The starting design is a 64-residue minibinder, with four strands and a helix, set against an alpha-amylase/branching enzyme C-terminal all beta domain-containing protein.

Target sequence, possibly a single domain of that protein: MPGDWWRQRADLRAYLGFMWAHPGKQLLFMGQEFAQGAEWSEAHGPDWWLLDPHYGAEADHRGVRDLVRDLNAVYGRTPALWQGDTEPSGFRWVSGDAAEDNVFAFLRYDADGSPLLTVSHFAPVVRHDYRVGVPDDVPAWHEALNTDAARYGGTDLTHPDPVKPEPQPRHGFPASIRLTLPPLATVWLRPA

Starting design: RRAIFVKYPGATEEEARAVLALFMEQYDLDELDRPILRKIEYDGKTYDVFAMRIGDMWMINIDR

Computed backbone of the complex, before any changes:
């Protein structure tokens, strides 16, 4: 059914945003028909989707291809995503309890302590004014990437203006931001 | 076609395979209808295991 393909493509885009931001470069592939190991590179990320005709040929090539290109570009210019890959100080869950919201959020830190916030929403609904905990030393957040952007085939619920924190504690942080969470999407936020 | 992809920063391949096996004993991947994040104890260490299903693919992230 067409609706099934739309959801799977959105899920894939959301996961790619999550995975590109998640620490680590090693990927173990375990499949009955595709048994291969792959190592994810800092500059390019894993290419197994684009090289495997069983997965790449059946996906929306343009939307996914454009997303991977932009993920690589933003990753390369965001040291928080690769400087602390092997250190506990380079990663912190903000929200990892997979309760009723299906929202997973974490922070990456560069060597200077400058952060990148990743918020993944794995539900097919929009959440308005969703509050995510953030450090209190960042005066504003800019959306660096959003897998729901229209250019990737999403619904285009993006944050073009910087998002300012409020002094409302959340997720064990002293401050928080309010976001519109798109359906089945991941957003990356960096200090503005 | 079924595939399982495992990203395992800070763990060896042997540790990742063992943690994944323990995770799959506790959680039925075929019945996974939303992403989950669960703790798995192995060899005196605690691992965070993120799991998500996309069609016939399972995406697993194992963190220590």
């Amino acid at each position: 059914m067409p609706g099934d393909w739309w959801r799977q493509r959105a899920d894939l885009r959301a996961y790619l945003g999550f995975m590109w931001a998640h620490p680590g470069k090693q990927l173990l592939f375990m499949g009955q028909e595709f048994a291969q190991g792959a190592e994810w590179s800092e500059a390019h990320g894993p290419d197994w989707w684009l090289l495997d005709p069983h997965y790449g040929a059946e996906a929306d090539h343009r939307g996914v291809r454009d997303l991977v290109r932009d993920l690589n570009a933003v990753y390369g210019r965001t040291p928080a995503l690769w400087q602390g890959d092997t250190e506990p100080s380079g990663f912190r869950w903000v929200s990892g309890d997979a309760a009723e919201d299906n929202v997973f959020a974490f922070l990456r830190y560069d060597a200077d302590g400058s952060p990148l916030l990743t918020v993944s929403h794995f539900a097919p609904v929009v959440r308005h004014d969703y509050r995510v905990g953030v450090p209190d030393d960042v005066p504003a957040w800019h959306e660096a990437l959003n897998t729901d952007a229209a250019r990737y085939g999403g619904t285009d619920l993006t944050h073009p203006d910087p998002v300012k924190p409020e002094p409302q504690p959340r997720h064990g942080f002293p401050a928080s931001i309010r976001l519109t969470l798109p359906p089945l999407a991941t957003v990356w936020l960096r200090p503005a | 076609r079924r595939a399982i992809f495992v990203k395992y920063p800070g763990a060896t391949e042997e540790e990742a395979r063992a943690v994944l096996a323990l995770f799959m004993e506790q959680y039925d991947l075929d019945e996974l209808d939303r992403p989950i994040l669960r703790k798995i104890e192995y060899d005196g260490k605690t691992y965070d295991v993120f799991a998500m299903r996309i069609g016939d693919m399972w995406m697993i992230n194992i963190d220590r």

Every structure and every effect on binding here comes from computational prediction, and none is measured.

The binder's first strand pairs with the target backbone at Leu28 and Met30, while binder Lys7 hydrogen-bonds to the backbone of target Met19, His22, Pro23 and Gly24. Binder Phe50, Met52, Ile54 and Met59, on the third and fourth strands, gather around target Tyr15. From the second strand, binder Leu37 reaches target Trp93.

## Candidate 1: position 59

Met59→Lys replaces a fourth-strand side chain that lies against target Tyr15 and Trp49. Predicted affinity decreases, and the starting design is kept. The lysine touches target Met19 instead, the binder shifts, and its Lys7 loses hydrogen bonds to target Pro23 and Gly24. A charge probably suits this aromatic patch poorly.

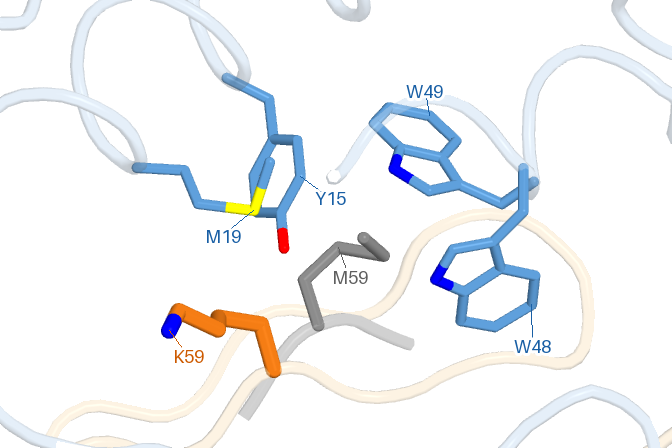
Met59→Lys, with the old side chain in gray, the new one in orange, and target Tyr15, Met19, Trp48 and Trp49 in blue. These views use one predicted model apiece and draw its polar contacts as dashes; the discussion ignores those that don't recur across predictions.

## Candidate 2: position 63

Asp63→Thr alters a fourth-strand residue that hydrogen-bonds to target His22. Predicted affinity increases greatly, making this the best design so far. Threonine rests against target His22 and Phe91. The binder resettles, with its Asp48 bonding to target Trp93 and its Asn61 nestling against target Tyr15 and Phe18. A small neutral side chain with a methyl group likely fits among these rings better than a carboxylate.

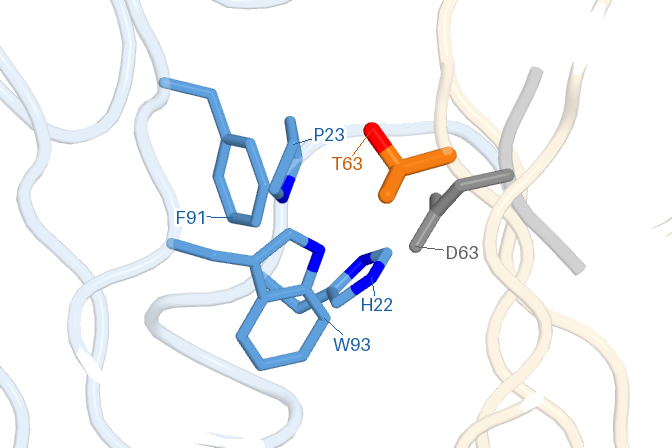
Asp63→Thr beside target His22, Pro23, Phe91 and Trp93.

## Candidate 3: positions 5 and 57

In Phe5→Tyr + Met57→Phe, the first-strand phenylalanine only grazes target Gln26 and Leu27, and the fourth-strand methionine touches target Trp49. The pair underperforms the best design so far in silico. Both new rings reach target Trp49, but the binder moves and its Asn61 loses hold of target Tyr15. That loss may outweigh the new contacts, though neither edit can be blamed alone.

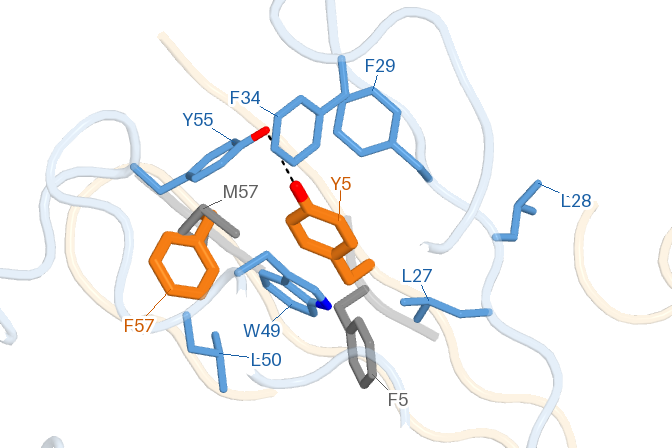
Phe5→Tyr + Met57→Phe among target Leu27, Phe29, Trp49 and Tyr55.

## Candidate 4: positions 37 and 48

Leu37→Gln + Asp48→Glu involves the second and third strands. The leucine contacts target Trp93, Gly96 and Phe104, and the aspartate hydrogen-bonds to that same tryptophan. Predicted affinity decreases sharply. In a shifted pose, glutamine keeps only the tryptophan and glutamate finds no stable partner. Lost nonpolar contact, an acid too long for its hydrogen bond, or both could be responsible.

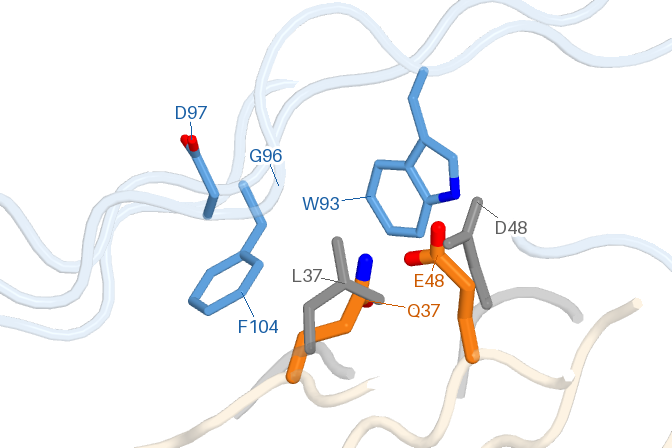
Leu37→Gln + Asp48→Glu near target Trp93, Gly96 and Phe104.

## Candidate 5: position 37

Leu37→Ile moves the branch point of the side chain facing target Trp93, Gly96 and Phe104. This candidate underperforms in silico. Isoleucine keeps the same partners, while elsewhere binder Arg17 gains target Phe29 and binder Met57 loses target Trp49. The local contacts do not explain the result, although leucine's shape may simply fit better.

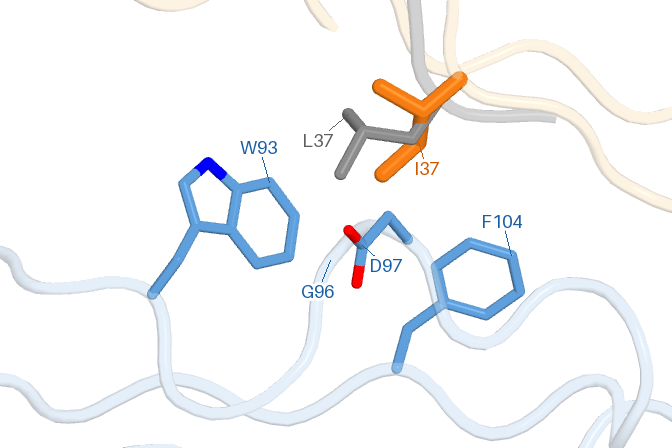
Leu37→Ile with target Trp93, Gly96, Asp97 and Phe104.

## Candidate 6: position 54

Ile54→Lys changes a third-strand residue lying against target Asp11 and Tyr15. A large decrease in predicted affinity follows. Lysine forms a salt bridge with the aspartate and still touches the tyrosine, but the pose shifts. Binder Phe50 leaves target Tyr15 and Phe122, and binder Asp48 loses its bond to target Trp93. The ion pair apparently cannot repay the cost of bringing a charge into this nonpolar cluster.

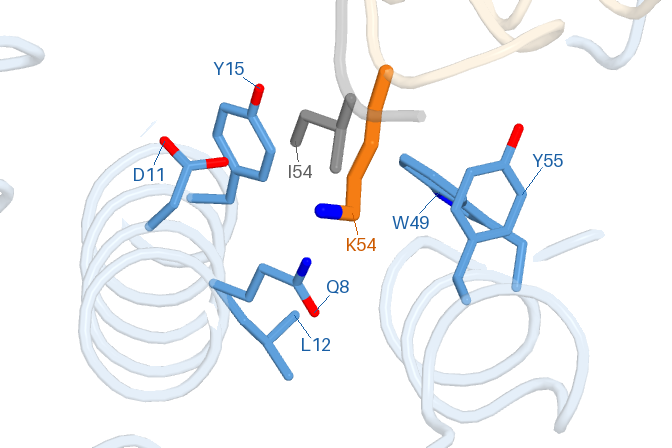
Ile54→Lys among target Gln8, Asp11, Leu12 and Tyr15.

## Candidate 7: position 36

Ile36→Thr affects a second-strand residue that only brushes target Phe104. In silico, it underperforms by a wide margin. Threonine makes the same faint contact, so the interface offers no explanation. The isoleucine may matter for the binder's own fold.

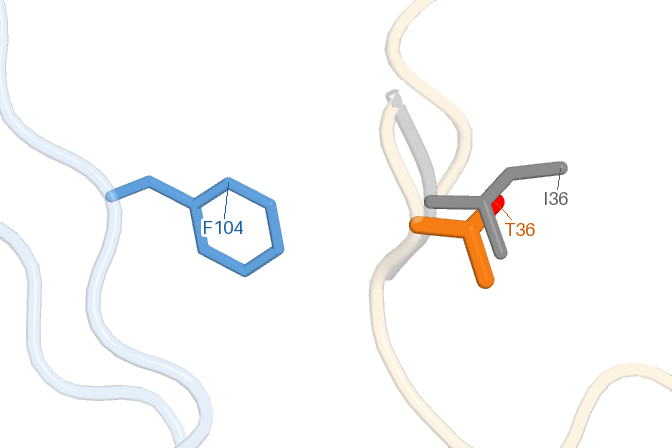
Ile36→Thr near target Phe104.

## Candidate 8: positions 50 and 59

Phe50→Tyr + Met59→Ile changes a third-strand ring surrounded by target Tyr15, Phe18, Phe104 and Phe122, along with the methionine beside target Tyr15 and Trp49. Predicted affinity decreases steeply. The binder cannot be placed reliably, so its new contacts are unknown. Burying a hydroxyl in the aromatic pocket is one possible cause, but the branched isoleucine could also contribute.

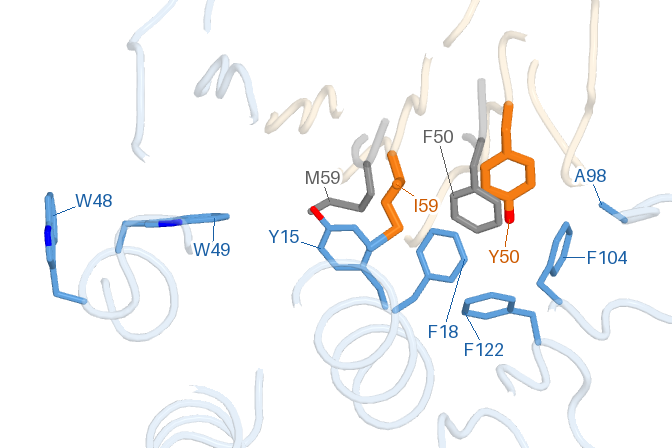
Phe50→Tyr + Met59→Ile with target Tyr15, Phe18, Trp49, Phe104 and Phe122.

## Candidate 9: positions 52 and 63

Met52→Ser + Thr63→Leu shortens a third-strand residue touching target Tyr15 and Phe122, and enlarges the one against target His22 and Phe91. The combination strongly underperforms in silico. Serine hydrogen-bonds to target Tyr15 but no longer reaches Phe122, and leucine trades target His22 for Trp93. Binder Asn61 also parts from target Tyr15. Looser packing around that tyrosine may be the cost, though the edits cannot be separated.

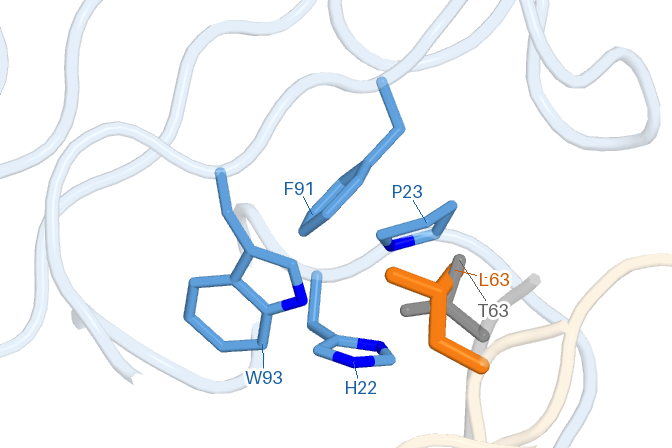
Thr63→Leu beside target His22, Pro23, Phe91 and Trp93.

## Candidate 10: position 9

Pro9→Ala sits at the end of the first strand, where proline meets target Pro23 and Gly24. Predicted affinity increases, and alanine joins Thr63 in the best design so far. It touches only target Pro23, so added contact is not the explanation. Removing the proline ring may let the strand relax alongside the target loop.

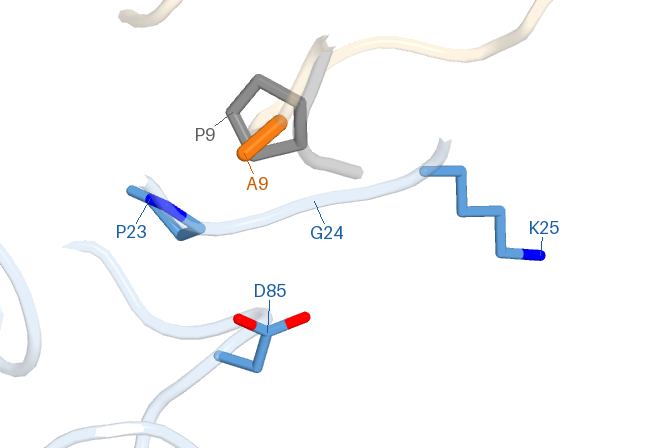
Pro9→Ala near target Pro23, Gly24, Lys25 and Asp85.

## Candidate 11: positions 5 and 9

Phe5→Met + Ala9→Phe edits the first strand twice. The phenylalanine now contacts target Tyr15, Met19, Gln26, Leu28 and Trp49, and the alanine touches target Pro23. Predicted affinity decreases markedly. Methionine retains only target Leu28, while the new ring spreads toward target Asp85 through Pro88 and Phe91. Contact at the rim may not replace a central ring, or the added bulk may itself be unfavorable.

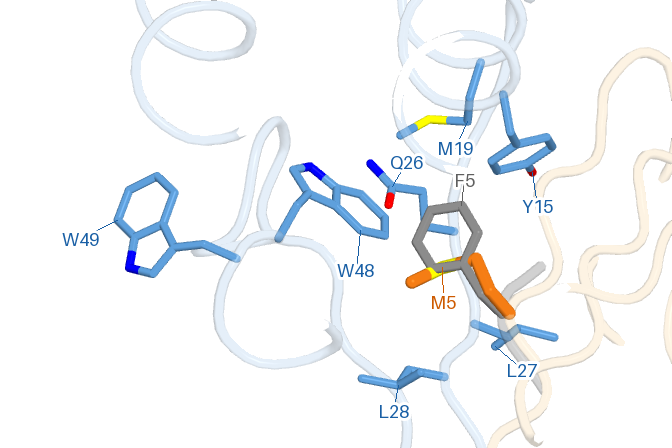
Phe5→Met among target Tyr15, Met19, Gln26, Leu28 and Trp49.

## Candidate 12: position 52

Met52→Phe puts a ring where methionine meets target Asp11, Tyr15 and Phe122. It heavily underperforms the best design so far in silico. The partners are unchanged and do not account for this. Perhaps a flexible chain fits a space that a rigid ring cannot comfortably occupy.

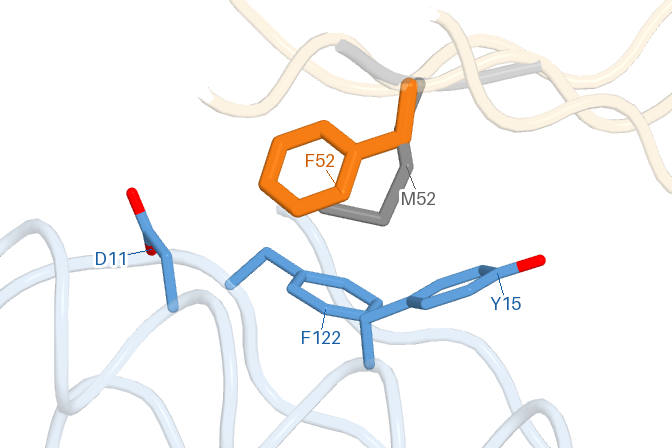
Met52→Phe with target Asp11, Tyr15 and Phe122.

## Candidate 13: positions 56 and 61

Asp56→Asn + Asn61→Tyr changes a loop residue skimming target His54, and a fourth-strand amide that bonds to target Tyr15 and touches Phe18 and His22. The result is a large decrease in predicted affinity. Binder Asn56 gains a backbone bond to target Tyr55, but binder Tyr61, Phe5 and Phe50 all lose target Tyr15. The larger ring may crowd this cluster, although its effect is not isolated.

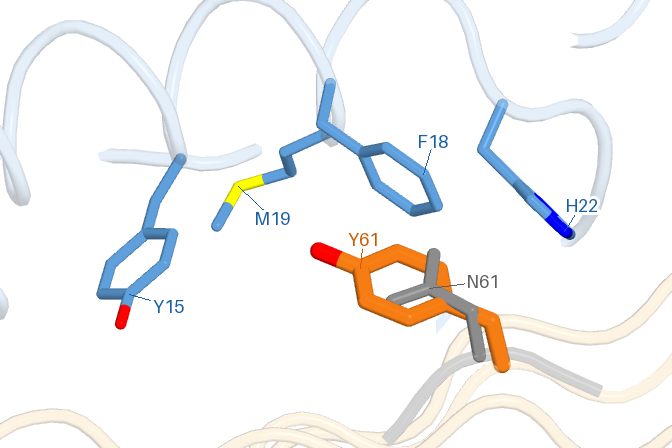
Asn61→Tyr among target Tyr15, Phe18, Met19 and His22.

## Candidate 14: positions 6 and 59

In Val6→Leu + Met59→Asn, the first-strand valine pairs with the backbone of target Leu27 and touches Phe29, while the methionine lies against target Tyr15 and Trp49. This candidate outperforms in silico, and both edits enter the best design so far. Leucine keeps valine's contacts and adds packing against target Leu27. Asparagine stays beside target Tyr15 and exchanges Trp49 for Tyr55, to which it hydrogen-bonds. Either the fuller packing or the new polar bond could explain the gain.

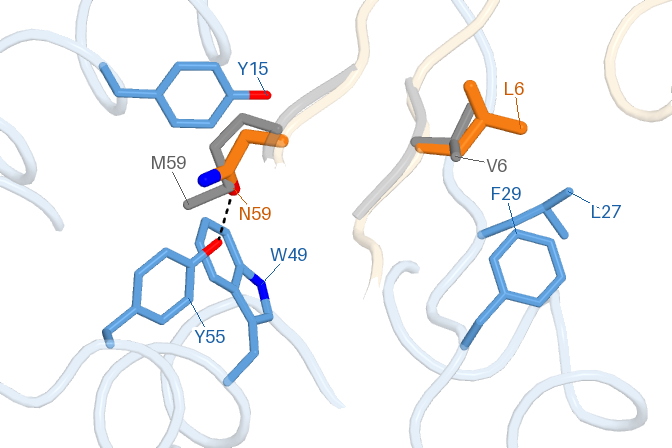
Val6→Leu + Met59→Asn with target Tyr15, Leu27, Phe29, Trp49 and Tyr55.

## Candidate 15: position 7

Lys7→Tyr replaces a first-strand side chain that bonds to the backbone of target Met19 and His22 and runs past Pro23, Gly24 and Gln26. Predicted affinity decreases substantially. Tyrosine keeps these neighbors and adds target Lys25, but bonds to the backbone of target Gly24 instead. Binder Arg1 and Ala3 also lose target His54. Lysine's flexible, positive tip probably suits this group of backbone carbonyls better.

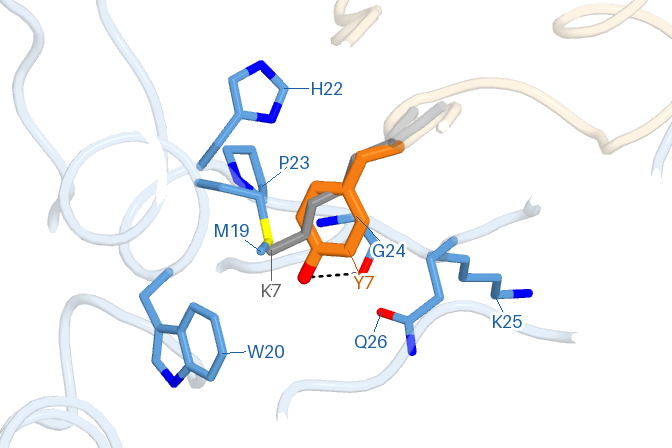
Lys7→Tyr beside target Met19, His22, Pro23, Gly24, Lys25 and Gln26.

## Candidate 16: position 52

Met52→Phe recurs, now alongside binder Leu6 and Asn59, with methionine still touching target Asp11, Tyr15 and Phe122. Again it greatly underperforms in silico. This time the ring keeps target Tyr15 but leaves Asp11 and Phe122 for Met19, and binder Arg1 and Ala3 lose contacts. The same outcome in both settings suggests that the ring is a poor shape for this site.

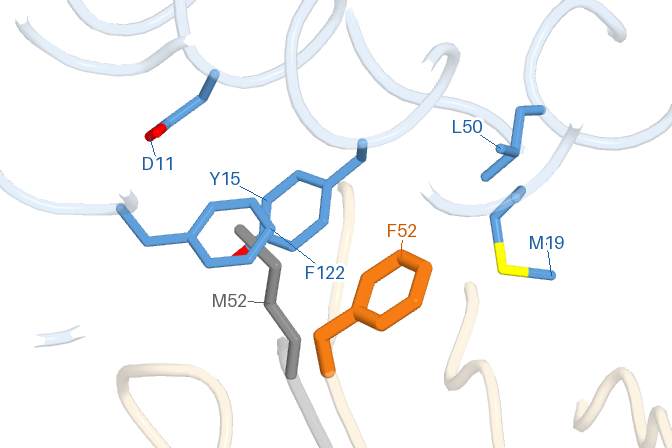
Met52→Phe near target Asp11, Tyr15, Met19 and Phe122.

## The final design

The overall best is candidate 14, which carries Val6→Leu + Pro9→Ala + Met59→Asn + Asp63→Thr. It far outperforms the starting design in silico, and its interface is predicted with confidence.

Final sequence: RRAIFLKYAGATEEEARAVLALFMEQYDLDELDRPILRKIEYDGKTYDVFAMRIGDMWNINITR

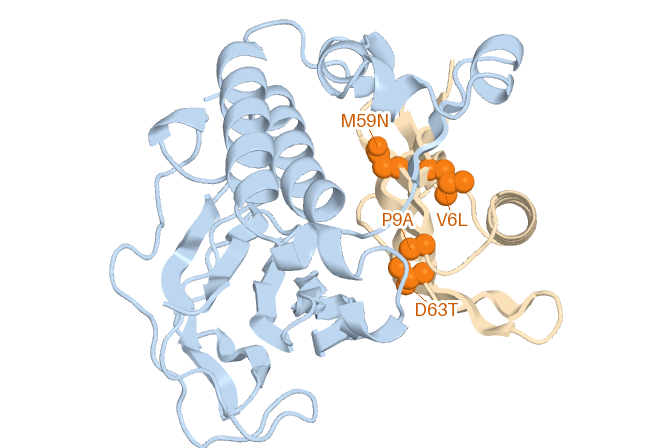
The whole final complex, with the target in pale blue, the binder in pale orange, and side chains that differ from the start as orange spheres.

## What this target wants

The predictions favor a first strand that pairs with the target backbone, joining binder Ile4, Leu6 and Tyr8 to target Phe29, Leu27 and Lys25. Along that strand they favor lysine at position 7 for the target's backbone carbonyls, and alanine over proline at 9. Phenylalanine remains at 5, though its replacements appear only in paired edits.

Around target Tyr15, the favored binder offers nonpolar side chains: phenylalanine at 50, flexible methionine at 52 and isoleucine at 54. Neutral polar residues border them, with asparagines at 59 and 61 supplying hydrogen bonds and threonine at 63 giving the clearest single gain. The evidence for binder Asn59 is shared with Leu6. At target Trp93, the favored arrangement has binder Leu37 for packing and Asp48 for a hydrogen bond.

The predictions disfavor lysine at binder positions 54 and 59, aspartate at 63, phenylalanine at 52, tyrosine at 7, isoleucine at 37, and threonine at 36 despite its minimal contact. A new salt bridge or a broader contact patch is not expected to help when it disturbs the cluster around target Tyr15.